User: What is the target, and where does the binder sit on it?

Target: MESKVLLQRIKEIVYEIEPTAQIFLYGSRARANARPDSDWDILILVDGVVNPSRRDRLRHQIYEIEWETGEVICSIIRSRQEWNTPRFQQTPFSKSIEKEAILL

Starting binder: NKVREKVEELVRLFRRIMKRHLEAAAIEFRETGGGNPRDIEEFFEQVARIIRLLRIRFIRRVRRILEDDGDDDDEEDEEEIEEIIEEFLRAQ

In silico complex, binder last:
């Protein structure tokens, strides 16, 4: 499956459940140095509290894409409010996102 | 055996997906600070849910393979499915 088609499919599935989400691609696919078998690294920011049920709903849909396509899609789901706190913004992960992530 | 080859490919995909999702959960845990007992409990609950959900989907995909390429004898196919699943998941 072409990268653009896969990413569009991810966007559609996420927006269906979380219409206000922000979706970032990061990692080797964002840096343009991915191998053909590289994973897809996705950060999803949603408004409000991220509880286990909310996280599972998104992950169920992403799993369906993985099994359909044979692609591995690693997702991290965060509250936008928590993400914007100094605690999270000071982490190496947040700095990596700021440096390389692509808003989908 | 084509059925076995397809199941082995699916096991490799399952291991990749499992590994990456558990790594993502670890990143999420580390980034929350992870110091109090409640955060630790939530992390292990998340890990358990990831494992359970992925195993359910893996089993479903194995059954689909056996239905498409397996013997017409459904009882033998189900027993074979369980053995294949137990063998590969036991290595986890």
């Amino acid at each position: 499956m072409e990268s653009k088609v896969l990413l569009q499919r991810i966007k559609e599935i996420v927006y269906e459940i979380e219409p206000t989400a922000q979706i970032f691609l990061y990692g080797s696919r964002a840096r343009a140095n991915a191998r053909p078998d590289s994973d897809w690294d996705i950060l999803i920011l949603v408004d409000g509290v991220v509880n286990p049920s909310r996280r599972d709903r998104l992950r169920h849909q992403i799993y369906e894409i993985e099994w359909e396509t044979g692609e591995v899609i690693c997702s991290i789901i965060r509250s936008r409010q928590e993400w914007n706190t100094p605690r999270f913004q000071q982490t190496p992960f947040s700095k990596s996102i700021e440096k390389e992530a692509i808003l989908l | 055996n084509k059925v076995r080859e397809k199941v082995e490919e699916l096991v490799r995909l399952f291991r990749r997906i499992m590994k990456r999702h558990l790594e993502a959960a670890a990143i999420e845990f580390r980034e929350t600070g992870g110091g109090n007992p409640r955060d630790i409990e939530e992390f292990f609950e998340q890990v358990a849910r990831i494992i359970r959900l992925l195993r359910i989907r893996f089993i479903r995909r194995v059954r689909r393979i056996l239905e498409d390429d397996g013997d017409d004898d459904d009882e033998e196919d189900e027993e074979e499915i369980e053995e294949i699943i137990e063998e590969f998941l036991r290595a986890q």

Expert: The target is a nucleotidyltransferase domain-containing protein from Pseudanabaena cinerea, possibly just one domain of it. The site spans helices, strands and loops, mixing charged and aromatic side chains. The binder is a 92-residue minibinder that starts with no reliable placement there. All structures and outcomes here are computed predictions, with no assay behind them.

User: What does E31D do in the binder's first helix?

Expert: Glu31 has no dependable contacts to lose, and the design scores level with the start, which remains the baseline. The shorter Asp31 only grazes the target's Arg78, Thr91 and Phe93.

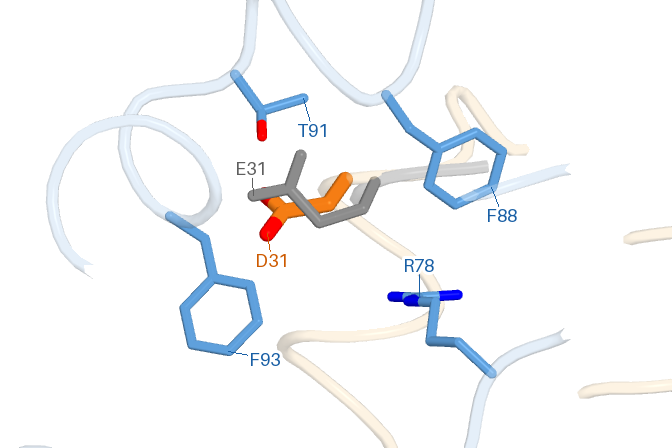
E31D near target Arg78, Phe88, Thr91 and Phe93, with the old side chain gray, the new one orange and target residues blue. Each close-up shows one of several predicted models, with close polar atoms joined by dashes; the text counts only contacts that most of the models share.

User: And the same shortening a turn earlier, E28D?

Expert: Glu28 also lacks a settled partner. Predicted binding is essentially unchanged, although Asp28 forms a salt bridge with the target's Arg78. That charge pair seems insufficient by itself.

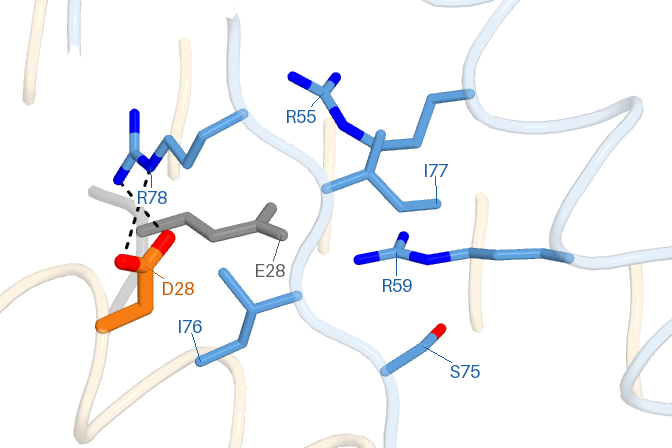
E28D with target Arg55, Arg59, Ile76 and Arg78.

User: What about R61F in the second helix?

Expert: Arg61 has no defined contacts in the starting design. The calculation is indifferent to the swap, and with Phe61 the binder still finds no clear position.

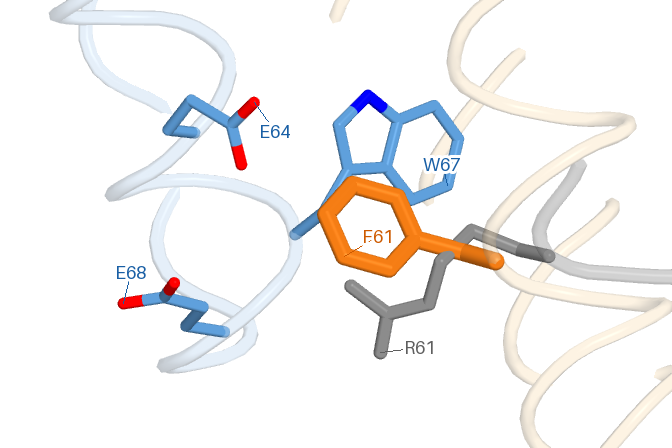
R61F with target Glu64, Trp67 and Glu68.

User: How does L13F fare?

Expert: Leu13, in the first helix, has no established contacts. The design scores about the same as the baseline. Phe13 lies against the target's Glu66, Trp67 and the Gly70 to Val72 stretch, but this packing brings no predicted gain.

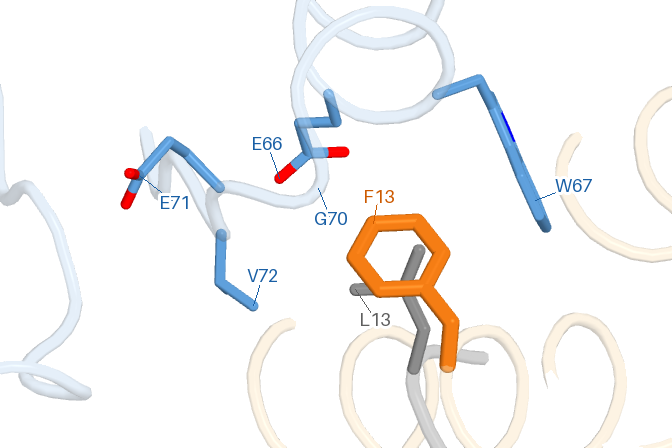
L13F with target Glu66, Trp67, Gly70, Glu71 and Val72.

User: What if position 31 becomes aromatic, with E31F?

Expert: This again replaces the unplaced Glu31, and predicted binding hardly moves. Phe31 meets the target's Phe88 and Phe93, a chemically reasonable match, but the start stays the baseline.

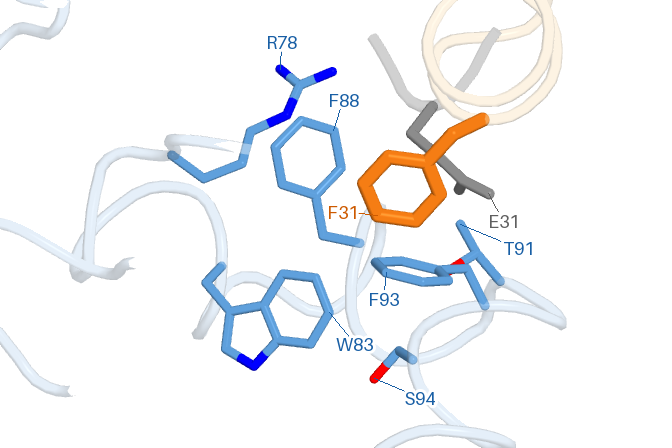
E31F with target Arg78, Trp83, Phe88 and Phe93.

User: What happens with R20Q/R61F?

Expert: Neither Arg20, in the first helix, nor Arg61 has a reliable partner beforehand. The pair is disfavored by the calculation. Since R61F alone is neutral, suspicion falls on R20Q or the combination, but the binder remains unplaced, so contacts offer no explanation.

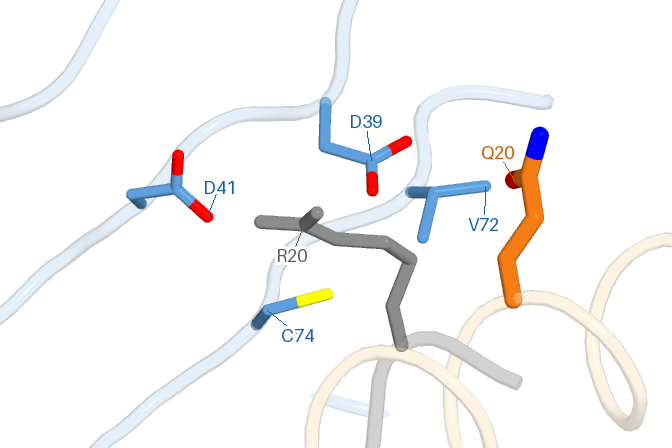
R20Q with target Asp39, Asp41, Val72 and Cys74.

User: And I17M?

Expert: Ile17, also in the first helix, has no contacts that can be trusted. This mutation is predicted to improve binding, and the design becomes the baseline. Met17 rests against the target's Glu66 and Trp67. Its flexible, unbranched chain probably fits that helical surface more easily than branched isoleucine.

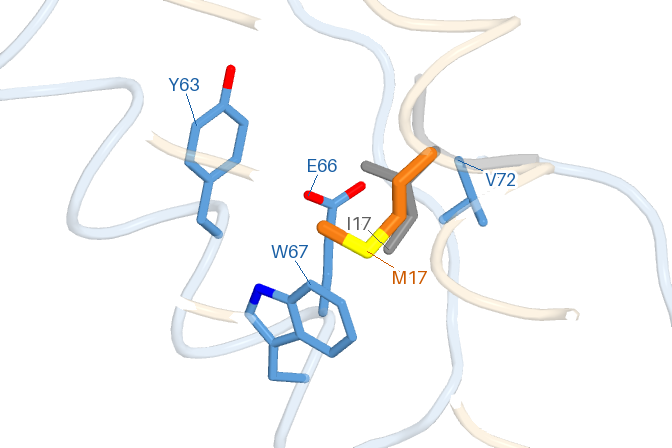
I17M with target Tyr63, Glu66, Trp67 and Val72.

User: What does A24K/E28F do on top of that?

Expert: Both positions are in the first helix. Ala24 just brushes the target's strand from Cys74 to Ile76. Glu28 forms salt bridges with target Arg55 and Arg59, lies against Ile76 and Arg78, and hydrogen bonds to the Arg78 backbone.

The design scores far above the baseline and replaces it. Lys24 pairs with target Asp39 and Asp41 and touches Cys74, while Phe28 nestles among Ile76, Arg78, Phe88 and Phe93. Elsewhere, binder Thr32 gains target Thr91 and Phe93, and binder Glu42 pairs with Arg78. Binder Arg16 and Arg20 lose their salt bridges to target Asp39 and Asp41, respectively. A positive charge beside acids and a ring in a largely hydrophobic patch both make sense, but their shares of the gain cannot be separated.

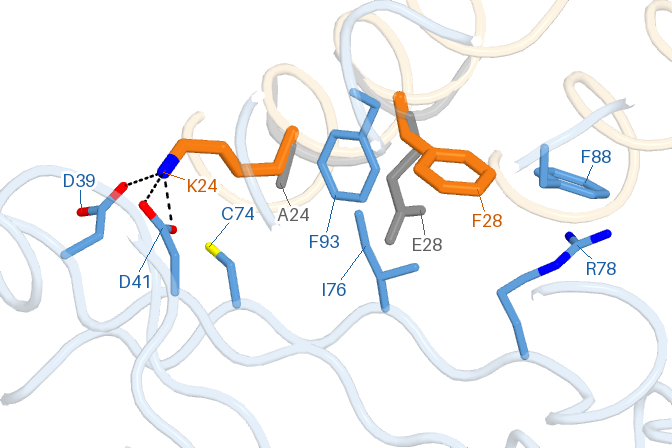
A24K/E28F, with the old binder laid onto the new pose, among target Asp39, Asp41, Ile76, Arg78, Phe88 and Phe93.

User: How does K24S/E31R compare?

Expert: Lys24 holds the target's two aspartates and touches Cys74, and Glu31 leans on target Phe93. The result is roughly a tie, so the baseline stands. Ser24 retains only Cys74, while Arg31 stays against Phe93 and adds a backbone-to-backbone hydrogen bond with it. Binder Thr32 loses target Thr91, and binder Arg57 stops packing against His60. Either the lysine's salt bridges are dispensable or Arg31 compensates.

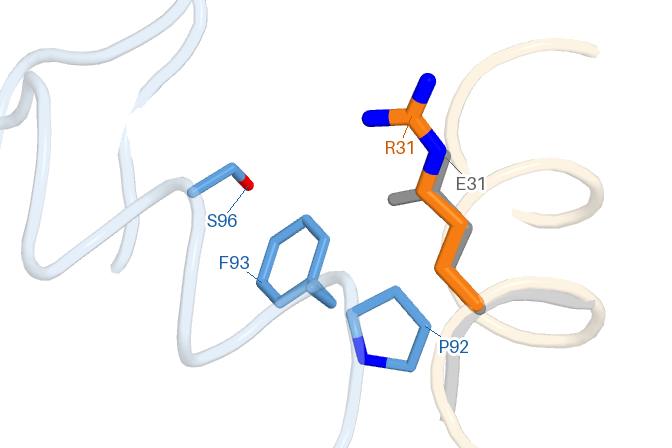
E31R with target Pro92, Phe93 and Ser96.

User: And K24F by itself?

Expert: It removes the same lysine contacts with target Asp39, Asp41 and Cys74. The design is predicted to bind much more weakly. Phe24 reaches target Tyr26 and Cys74 through Ile76, but binder Phe28 loses Phe88, Thr32 loses Thr91, and Glu42 loses its salt bridge to Arg78. Given that the serine design holds up, lost charge may not be the whole cause. A bulky, nonpolar group beside the aspartates probably disturbs how the helix sits.

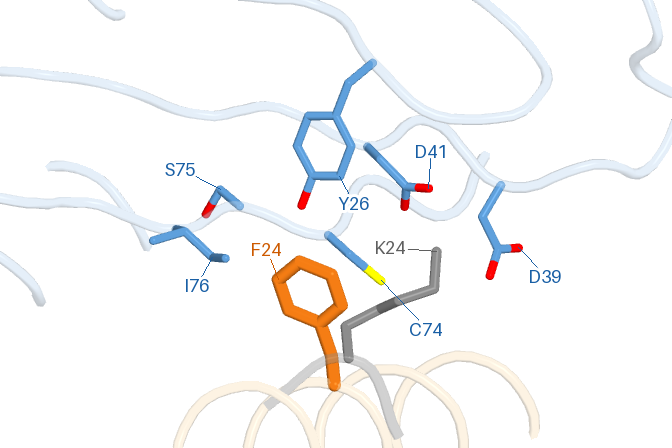
K24F with target Tyr26, Asp39, Asp41, Cys74 and Ile76.

User: What about K24L/E31D?

Expert: Again Lys24 starts on the target's aspartates and Cys74, and Glu31 on Phe93. The calculation strongly disfavors this pair. Leu24 touches target Cys74 and Ile76, and Asp31 keeps Phe93. Binder Arg16 trades its hydrogen bond to the target's Gly70 backbone for a salt bridge with target Asp39, while binder Thr32 and Glu42 lose Phe93 and Arg78, respectively. The resemblance to K24F suggests that hydrophobic bulk at 24 is the problem, though E31D may contribute.

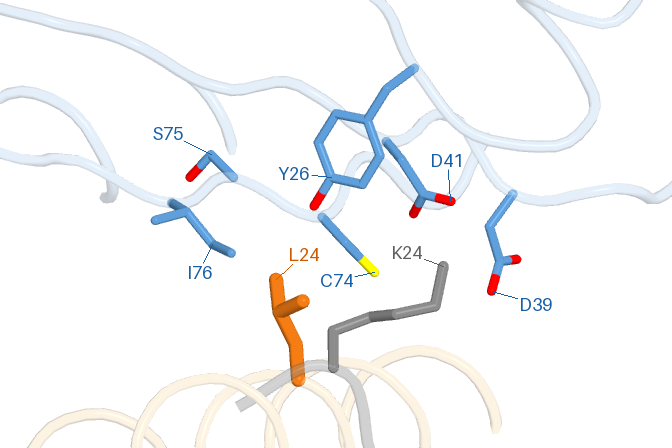
K24L with target Asp39, Asp41, Cys74 and Ile76.

User: In the second helix, what does R49W do?

Expert: Arg49 lies against the target's Pro52 and forms a salt bridge with Asp56. Replacing it is predicted to impair binding, so the baseline stays. Trp49 hydrogen bonds to Asp56 and spreads over target Arg59, His60 and Tyr63, and binder Arg60 gains a salt bridge to Glu64. However, binder Gln46 loses Arg55 and Arg59, and Phe28 loses Phe88. The large ring seems to sacrifice a charge pair and unsettle other contacts.

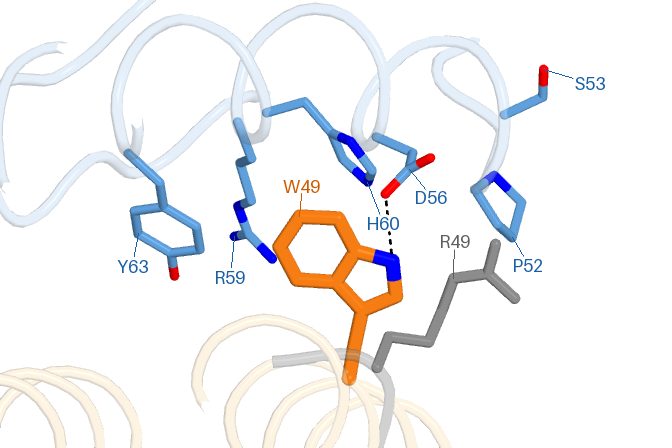
R49W with target Pro52, Asp56, Arg59, His60 and Tyr63.

User: And R57S, further along that helix?

Expert: Arg57 hydrogen bonds to the target's His60, lies against His60 and Trp67, and forms a salt bridge with Glu64. The serine design is predicted to bind more tightly and becomes the baseline. Ser57 touches target Tyr63 and hydrogen bonds to Trp67. Binder Leu54 now reaches Trp67 too, and binder Arg64 pairs with target Glu64. A small side chain probably lets the helix settle against the aromatic rings while another arginine supplies the charge.

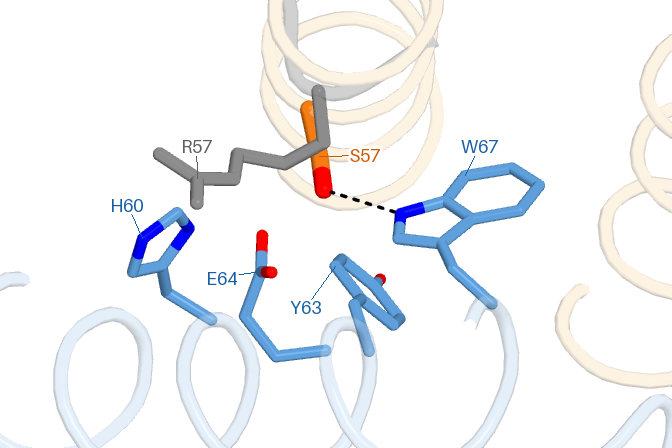
R57S with target His60, Tyr63, Glu64 and Trp67.

User: What comes of E31Q/L54I?

Expert: Glu31 touches the target's Phe93, and Leu54 sits against Tyr63 and Trp67. The design scores on a par with the baseline and is not carried forward. Gln31 and Ile54 keep the same partners, suggesting that neither the charge at 31 nor the exact branching at 54 matters much.

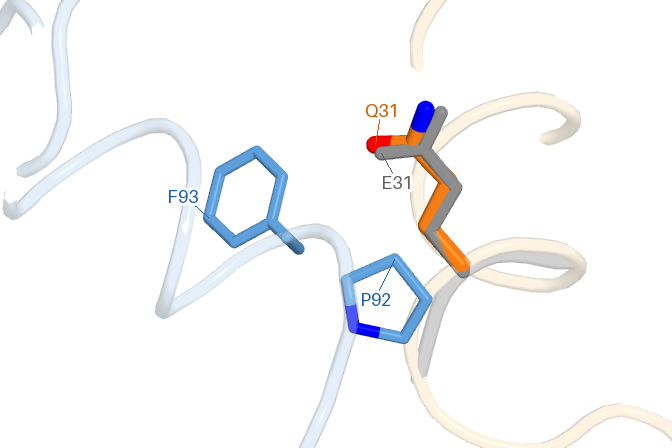
E31Q with target Pro92 and Phe93.

User: What about E42S?

Expert: Glu42, in the second helix, forms a salt bridge with the target's Arg78. The mutation makes little difference to predicted binding, and the baseline stands. Ser42 has no lasting target contact, so the bridge appears dispensable. Its loss in the K24F and K24L/E31D designs may be more symptom than cause.

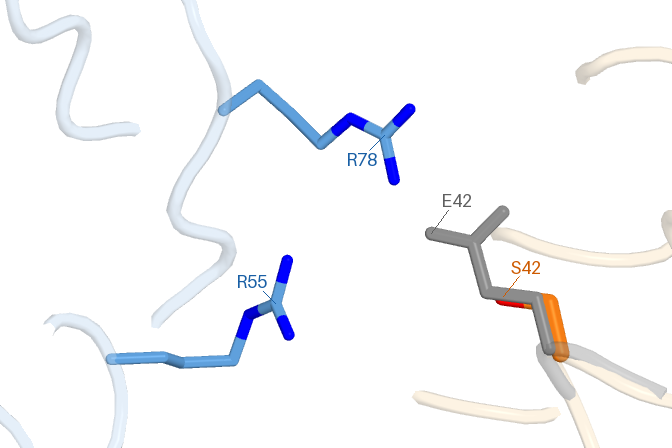
E42S with target Arg55 and Arg78.

User: And H21V/R61L?

Expert: His21, in the first helix, lies against the target's Tyr63 and Cys74 and hydrogen bonds to Glu66. Arg61 pairs with target Glu64 and rests on Trp67. This design scores far below the baseline, and the binder no longer has a reliable placement. Both mutations remove polar partners of target glutamates, a plausible cause, but neither can be singled out. The neutral R61F result says little here, because it comes from a binder that is already unplaced.

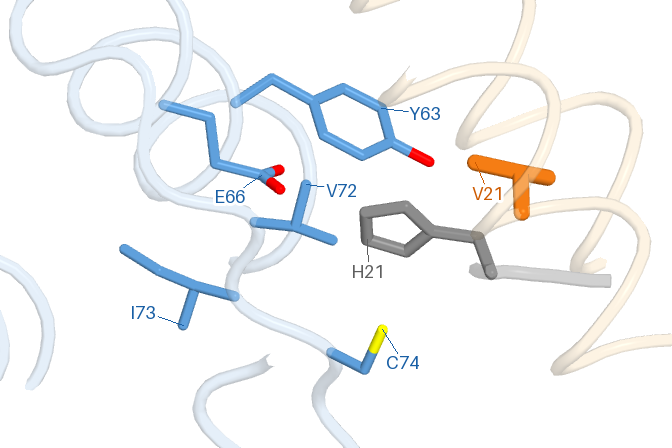
H21V, with the variant laid onto the earlier design's pose, near target Tyr63, Glu66, Val72 and Cys74.

User: Which design is best overall?

Expert: The one carrying I17M/A24K/E28F/R57S. It scores far above the start and has a confidently predicted interface.

Final binder: NKVREKVEELVRLFRRMMKRHLEKAAIFFRETGGGNPRDIEEFFEQVARIIRLLRISFIRRVRRILEDDGDDDDEEDEEEIEEIIEEFLRAQ

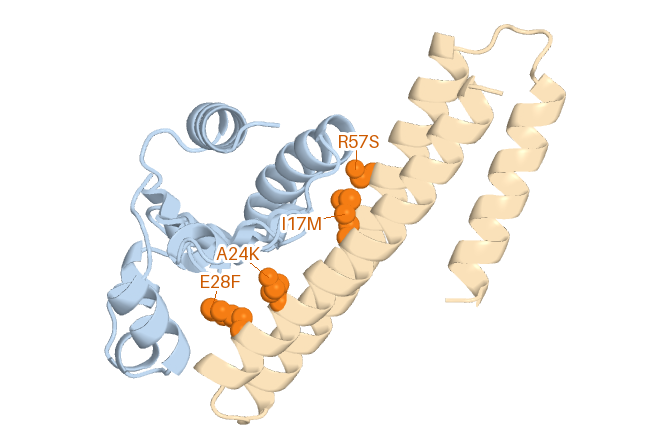
The whole final complex, with the target pale blue, the binder pale orange and side chains that differ from the start as orange spheres.

User: So what does this target want from a binder?

Expert: The predictions favor two helices that cover its aromatic patches and complement the acids nearby. Around target Tyr63 and Trp67, they favor flexible methionine at binder position 17 and small, polar serine at 57, with Leu10, Leu13, Phe14, Leu54 and Phe58 also contacting the tryptophan. The largest gain pairs an aromatic ring at 28, against target Ile76, Phe88 and Phe93, with lysine at 24, beside target Asp39 and Asp41. Serine at 24 is tolerated alongside Arg31.

The calculation also favors keeping binder Arg49 opposite Asp56, His21 and Arg61 opposite Glu66 and Glu64, and probably Arg20 near target Asp39, though only Arg49 is changed alone from a placed binder. Binder positions 31 and 42 look permissive. The changes to avoid are hydrophobic bulk at 24, tryptophan at 49, and making 21 and 61 nonpolar together.